Researcher: The target is a DUF5318 domain-containing protein from Corynebacterium: MSISRRVIDRSLDRRRTLSQVRGAERFVGDATPRLLSSAEVLGQAVDRPCPVCGKSDLRETLWIHGDVLGEKSGTARSVREINGVIDALVNVQQDAEFSIHTVEVCMKCRWNHLIREELIGITIDNQETRLVE

The starting design is a 94-residue minibinder: GRRMRRFLRKVQKAHRKFMRLLKRGASNAEKRAALREFQRIANDLQFKDIDFDRIKEIVKRIADKDEPTDEDWEIVAFLFDILIQLAEEYLASQ

A model of the two together, with the target as the first chain:
Amino acid sequence: MSISRRVIDRSLDRRRTLSQVRGAERFVGDATPRLLSSAEVLGQAVDRPCPVCGKSDLRETLWIHGDVLGEKSGTARSVREINGVIDALVNVQQDAEFSIHTVEVCMKCRWNHLIREELIGITIDNQETRLVE
Amino acid sequence: GRRMRRFLRKVQKAHRKFMRLLKRGASNAEKRAALREFQRIANDLQFKDIDFDRIKEIVKRIADKDEPTDEDWEIVAFLFDILIQLAEEYLASQ
Repeated sequence: MSISRRVIDRSLDRRRTLSQVRGAERFVGDATPRLLSSAEVLGQAVDRPCPVCGKSDLRETLWIHGDVLGEKSGTARSVREINGVIDALVNVQQDAEFSIHTVEVCMKCRWNHLIREELIGITIDNQETRLVE
Repeated sequence: GRRMRRFLRKVQKAHRKFMRLLKRGASNAEKRAALREFQRIANDLQFKDIDFDRIKEIVKRIADKDEPTDEDWEIVAFLFDILIQLAEEYLASQ
């Protein structure tokens, strides 16, 4: 059994969006009440300032996606909850793949952006059992 | 576990009642009354591994407004969802 993690960094997309905001080509502050509430209750504060307003009100919130997750797909989760999902998939020995999206959210100006995607893969090693026979 | 299962049932019941009020376009007074019952349910419980304080503070802020907005009521509906999610995660971890 193996667990893989592949990271897709969205920092270039974030920089492009910020350039558009500074050039007045794009409105800022469009975080929905659901995103703000998720960030407030389930998210984690980060030390870096908001890239738009400069205040120390930036939080990161985690969202999980994947068919294996069923009704949990597309929901905001804490780190503890995500580790529980991984543990459950490992315990039932199920080949699985899902993604974790990290979104930054400013609680003051409602700036928000996807900053990272993580693809989690769980592979059950049953090939050795068949070959040994 | 027994206390959390009873809490979950209470929250789910309050959630269904609140969602019916939203669906039929109930007045702010009716929705506030349902929110105050939810607040009582949330305030009665302390669980070592779950921090409800942020949810309690948001609920208090909305319940104390003179004229809650449609956005305020959308937040309340989502807070019910978060509470149910946290309770279910707690029960699954036992």

How does it sit?

Modeller: Every structure and outcome here is computed, not measured. Binder helices 3 and 4 meet a helical stretch of the target, with I75 against target P33, and I55 and I82 against target V41. Binder E71 forms a salt bridge with target R110. Each step changes the template, the best binder so far.

Researcher: What does I75T do to that contact with target P33?

Modeller: The modelled interaction gets weaker, and no reliable pose emerges. Smaller, more polar threonine may cover the proline less well.

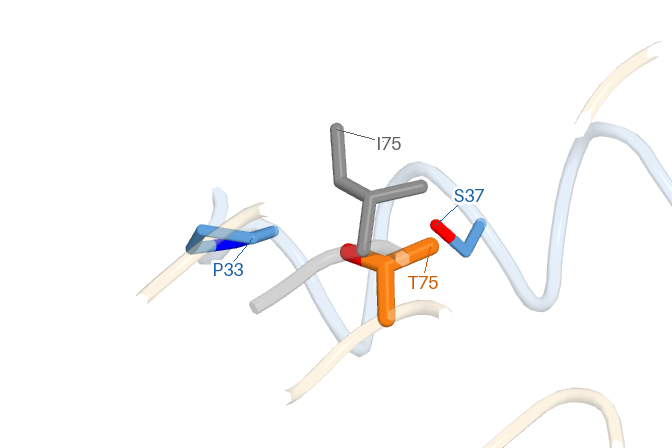
I75T beside target P33 and S37, with the old side chain gray, the new one orange and target residues blue. Throughout, dashed lines are the polar contacts of just the one model drawn; the text counts only contacts that most of the models share.

Researcher: Binder E89 lies against target E81. What about E89D?

Modeller: It is predicted to be advantageous and joins the template. D89 still touches E81, but its shorter side chain may ease repulsion between the acids.

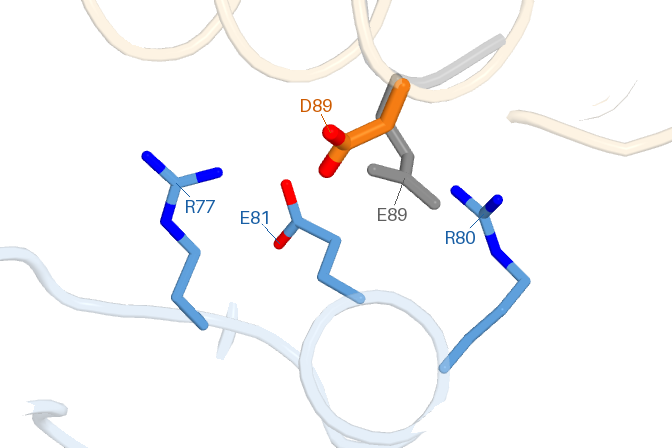
E89D with target R77, R80 and E81.

Researcher: And L79M with Q85K? L79 grazes target V41, while Q85 touches target R77 and hydrogen-bonds to E81 and the A76 backbone.

Modeller: The pair is predicted to be very damaging, leaving the pose uncertain. Lysine cannot accept hydrogen bonds as glutamine does, though either change could be responsible.

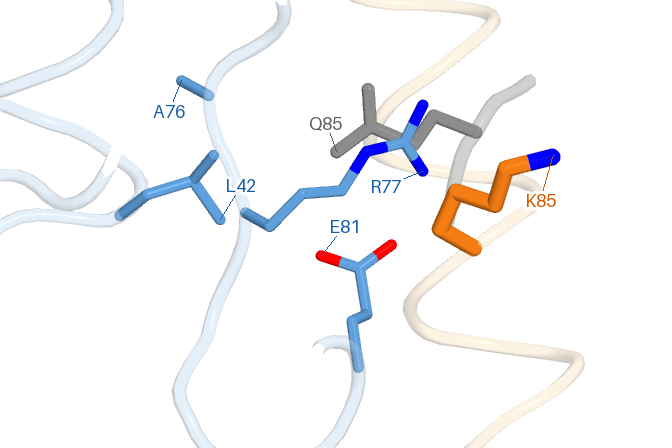
Q85K with target A76, R77 and E81.

Researcher: Binder R54 sits near the like-charged target R59. What if R54K comes with L79G, beside target V41?

Modeller: The modelled interaction gets much weaker, with no dependable placement. Glycine may destabilize helix 4, and lysine offers fewer hydrogen bonds than arginine, but their effects aren't separated.

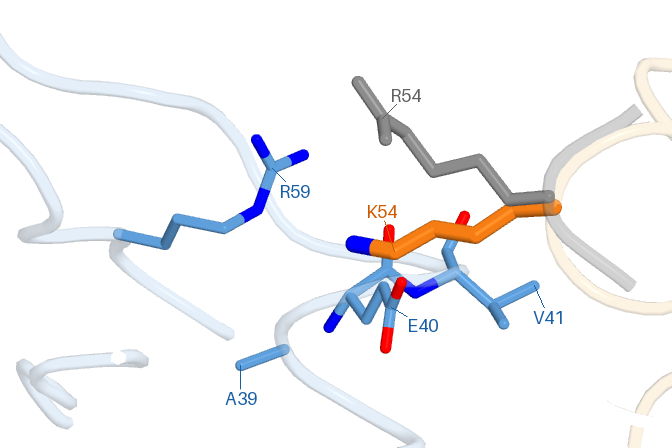
R54K laid onto the earlier pose, near target E40, V41 and R59.

Researcher: Suppose I75T, at target P33, accompanies F78E, whose original ring lies across target R34, S37 and S38?

Modeller: Together they are predicted to be highly advantageous, and both enter the template. T75 skims target P33 and S37, while E78 rests against R34. Since I75T alone hurts, the gain points to F78E. An acid plausibly suits that arginine, although no salt bridge appears.

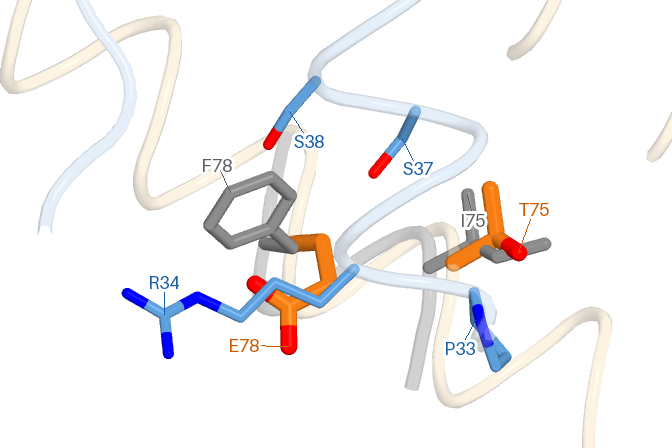
F78E and I75T with target P33, R34, S37 and S38.

Researcher: L86 only brushes target L42 and E81. How does L86H fare?

Modeller: It makes the modelled interaction far weaker. Histidine contacts both and hydrogen-bonds to E81, but binder Q85 loses its hydrogen bonds and binder R54 leaves target V41. The new polar contact may come at the expense of existing ones.

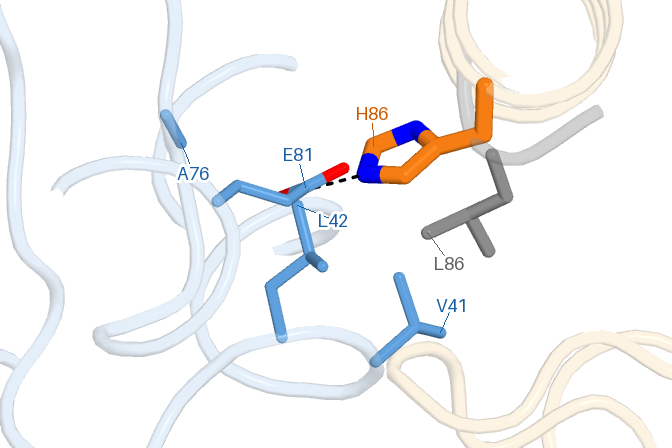
L86H with target L42, A76 and E81.

Researcher: What about I50Q with L79V? I50 has no consistent partner, and L79 grazes target S37 and V41.

Modeller: This step is predicted to be tolerated, without gain, so the template stays. Q50 remains unengaged and V79 brushes target S37. A salt bridge appears between binder D89 and target R80, with no evident net benefit.

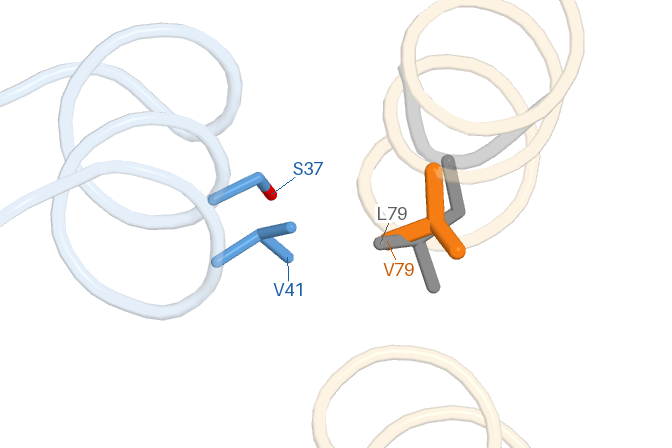
L79V with target S37 and V41.

Researcher: E78K reverses the charge resting against target R34. What follows?

Modeller: A much weaker modelled interaction, without a trustworthy pose. Lysine probably repels the arginine that glutamate complements.

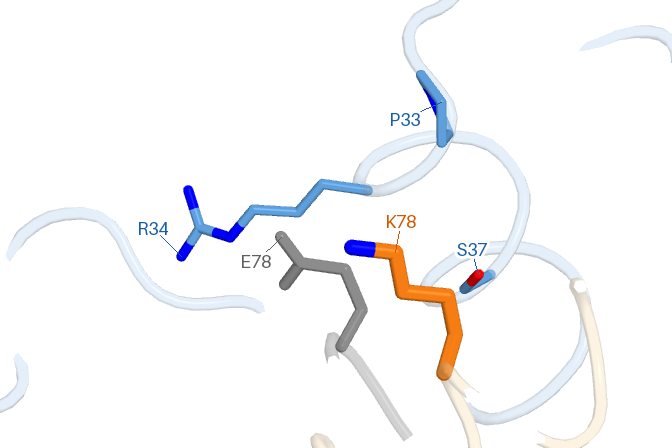
E78K with target P33, R34 and S37.

Researcher: D51 makes no lasting target contact. What does D51Y do?

Modeller: The modelled interaction gets stronger, and the template takes Y51. Its ring reaches target V41, L42, S78 and R80, apparently covering unused surface. Binder R54 also gains hydrogen bonds to the target backbone at V41 and G43, and binder L86 settles against target L42.

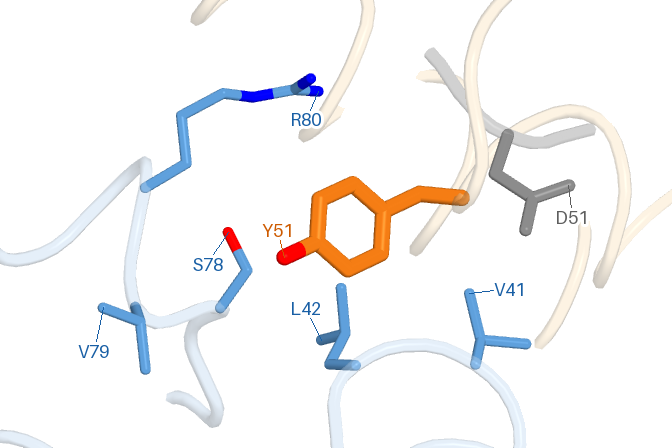
D51Y with target V41, L42, S78 and R80.

Researcher: R54 now has those backbone bonds and touches target V41, yet remains near target R59. What about R54L?

Modeller: That is predicted to be severely damaging, and the pose becomes unclear. Leucine's side chain cannot form hydrogen bonds, which likely matters more than relieving repulsion.

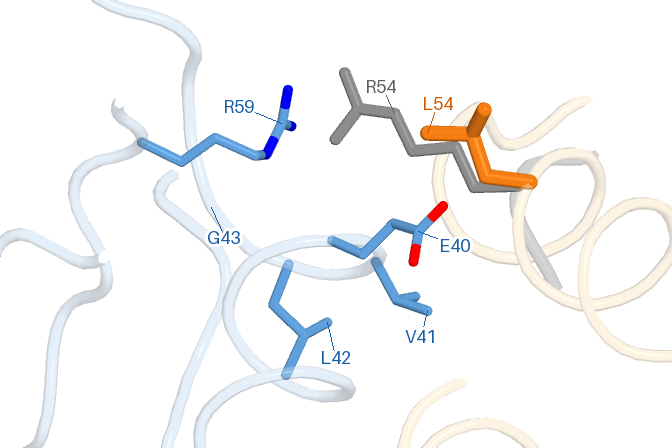
R54L laid onto the earlier pose, near target V41, G43 and R59.

Researcher: And L86I, where leucine leans on target L42?

Modeller: The modelled interaction is essentially unchanged, so L86 stays. Isoleucine keeps the L42 contact, presumably because it is similarly sized and nonpolar.

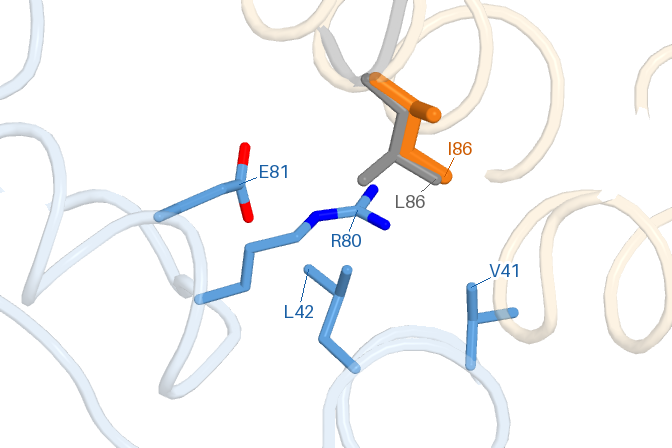
L86I with target V41, L42 and E81.

Researcher: What if L86E puts an acid at that contact with target L42?

Modeller: The change is predicted to be very damaging. E86 forms a salt bridge with target R80, as binder D89 does with target R77. However, E86 gives up L42 and sits near target E81, which binder Q85 releases. Lost nonpolar contact and repulsion probably outweigh the bridges.

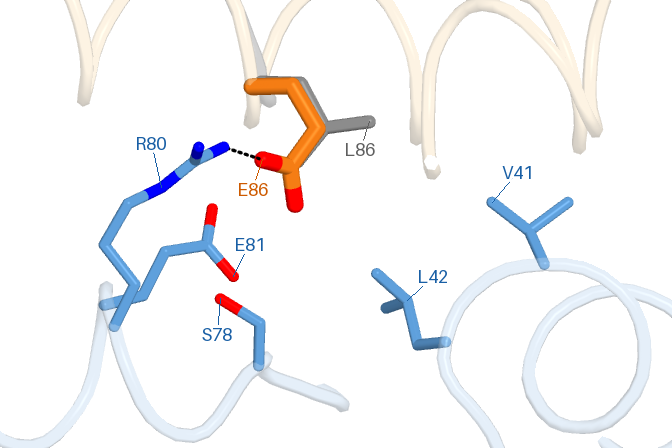
L86E with target L42, R80 and E81.

Researcher: How about E74I with L86K? E74 touches target P33, and L86 target L42.

Modeller: Here the modelled interaction gets far weaker. Both contacts persist, and salt bridges link K86 to target E81 and binder D89 to target R77. But binder D49 loses its bridge to target R80, Y51 slips off that arginine, and binder I82 leaves target L42. Lysine may unsettle its neighbours, though E74I could contribute.

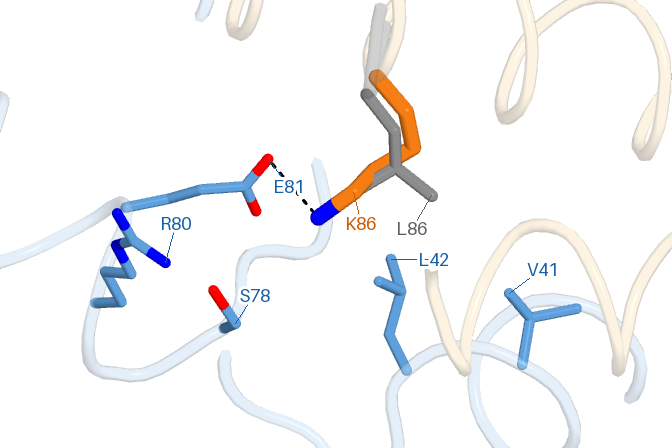
L86K with target L42, R80 and E81.

Researcher: What of Y51A with E78F? Y51 spans target V41, L42, S78 and R80, and E78 meets target R34.

Modeller: The combination is predicted to be heavily damaging. A51 scarcely reaches V41 and L42, while F78 still meets R34. Binder I82 loses target S37, and binder Q85 loses target E81. Both the missing tyrosine ring and the missing charge may count.

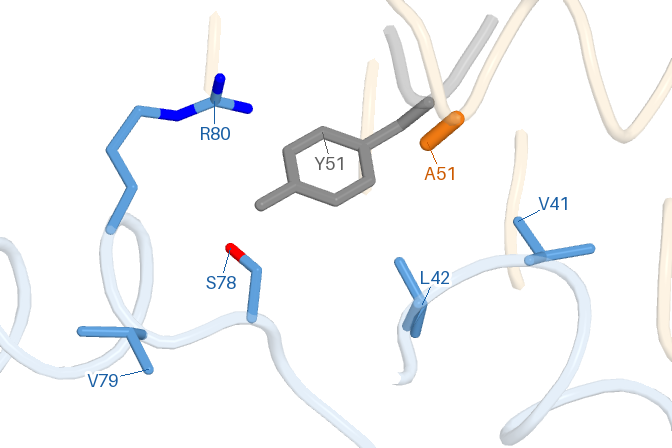
Y51A with target V41, L42, S78 and R80.

Researcher: And R54W, replacing the arginine bonded to the backbone of target V41 and G43?

Modeller: The modelled interaction gets much weaker. The binder adopts a different pose, with W54 against target H65. The bulky ring probably cannot reproduce arginine's backbone bonds.

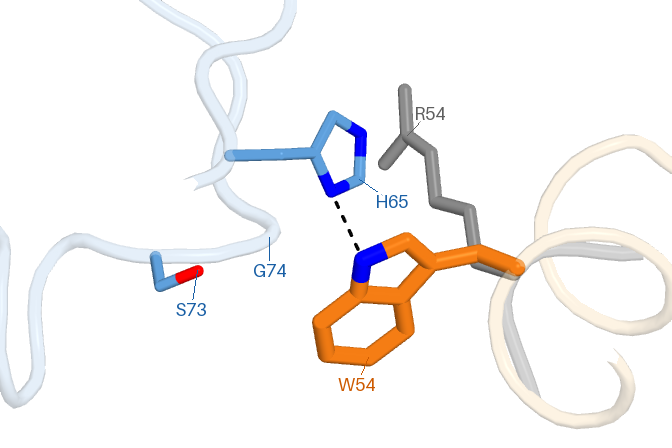
R54W near target H65, S73 and G74, with the old binder laid onto the new pose.

Researcher: What does L79V do alone, given leucine's light contact with target S37 and V41?

Modeller: It is predicted to be tolerated, leaving the template as it is. Valine brushes the same residues, suggesting a peripheral position.

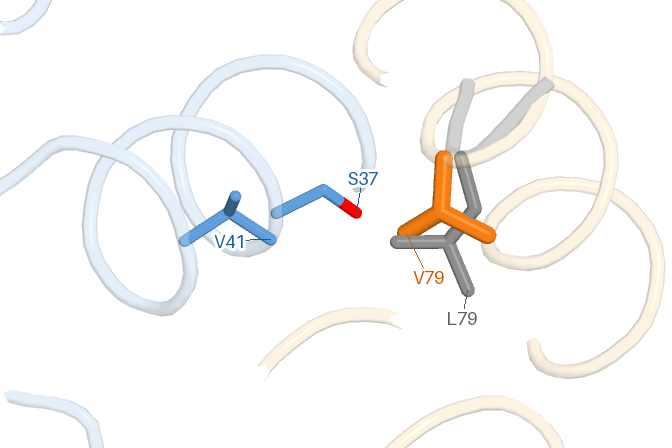
L79V beside target S37 and V41.

Researcher: I82 nestles against target S37, V41 and L42. What about I82L?

Modeller: The modelled interaction holds level, and I82 stays. Leucine meets the same residues, so the exact branching seems unimportant.

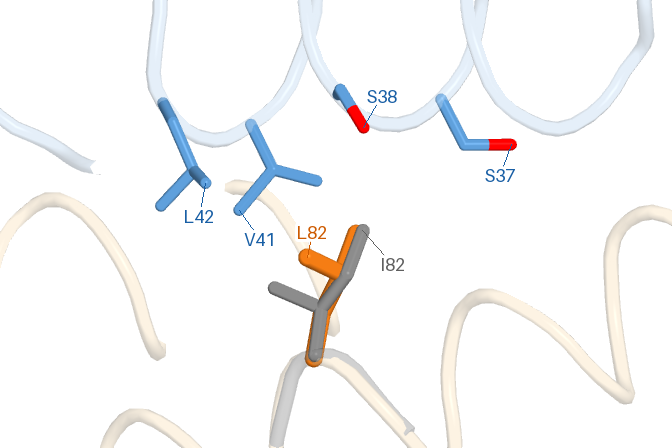
I82L with target S37, V41 and L42.

Researcher: Which design ranks best overall?

Modeller: The one carrying D51Y, I75T, F78E and E89D, whose modelled interaction is far stronger than the start's, with a confidently predicted interface: GRRMRRFLRKVQKAHRKFMRLLKRGASNAEKRAALREFQRIANDLQFKDIYFDRIKEIVKRIADKDEPTDEDWETVAELFDILIQLAEDYLASQ

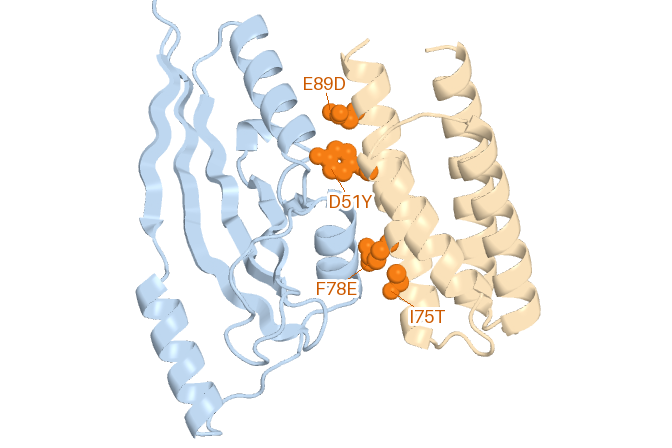
The whole final complex, with the target pale blue, the binder pale orange and side chains that differ from the start as orange spheres.

Researcher: What does this target want from a binder?

Modeller: The predictions favor covering target V41 and L42 with an aromatic ring at binder position 51 and leucine or isoleucine at 82 and 86. Around that patch, they favor arginine at 54 to bond with the target backbone, glutamate at 78 facing target R34, and aspartate over glutamate at 89. Glutamine at 85 appears worth keeping, though it is never changed alone. In the best design, binder D49, R61 and E71 add salt bridges to target R80, E40 and R110, respectively.

The predictions argue against lysine at 78, leucine or tryptophan at 54, and polar or charged side chains at 86, even when these offer a new hydrogen bond or salt bridge.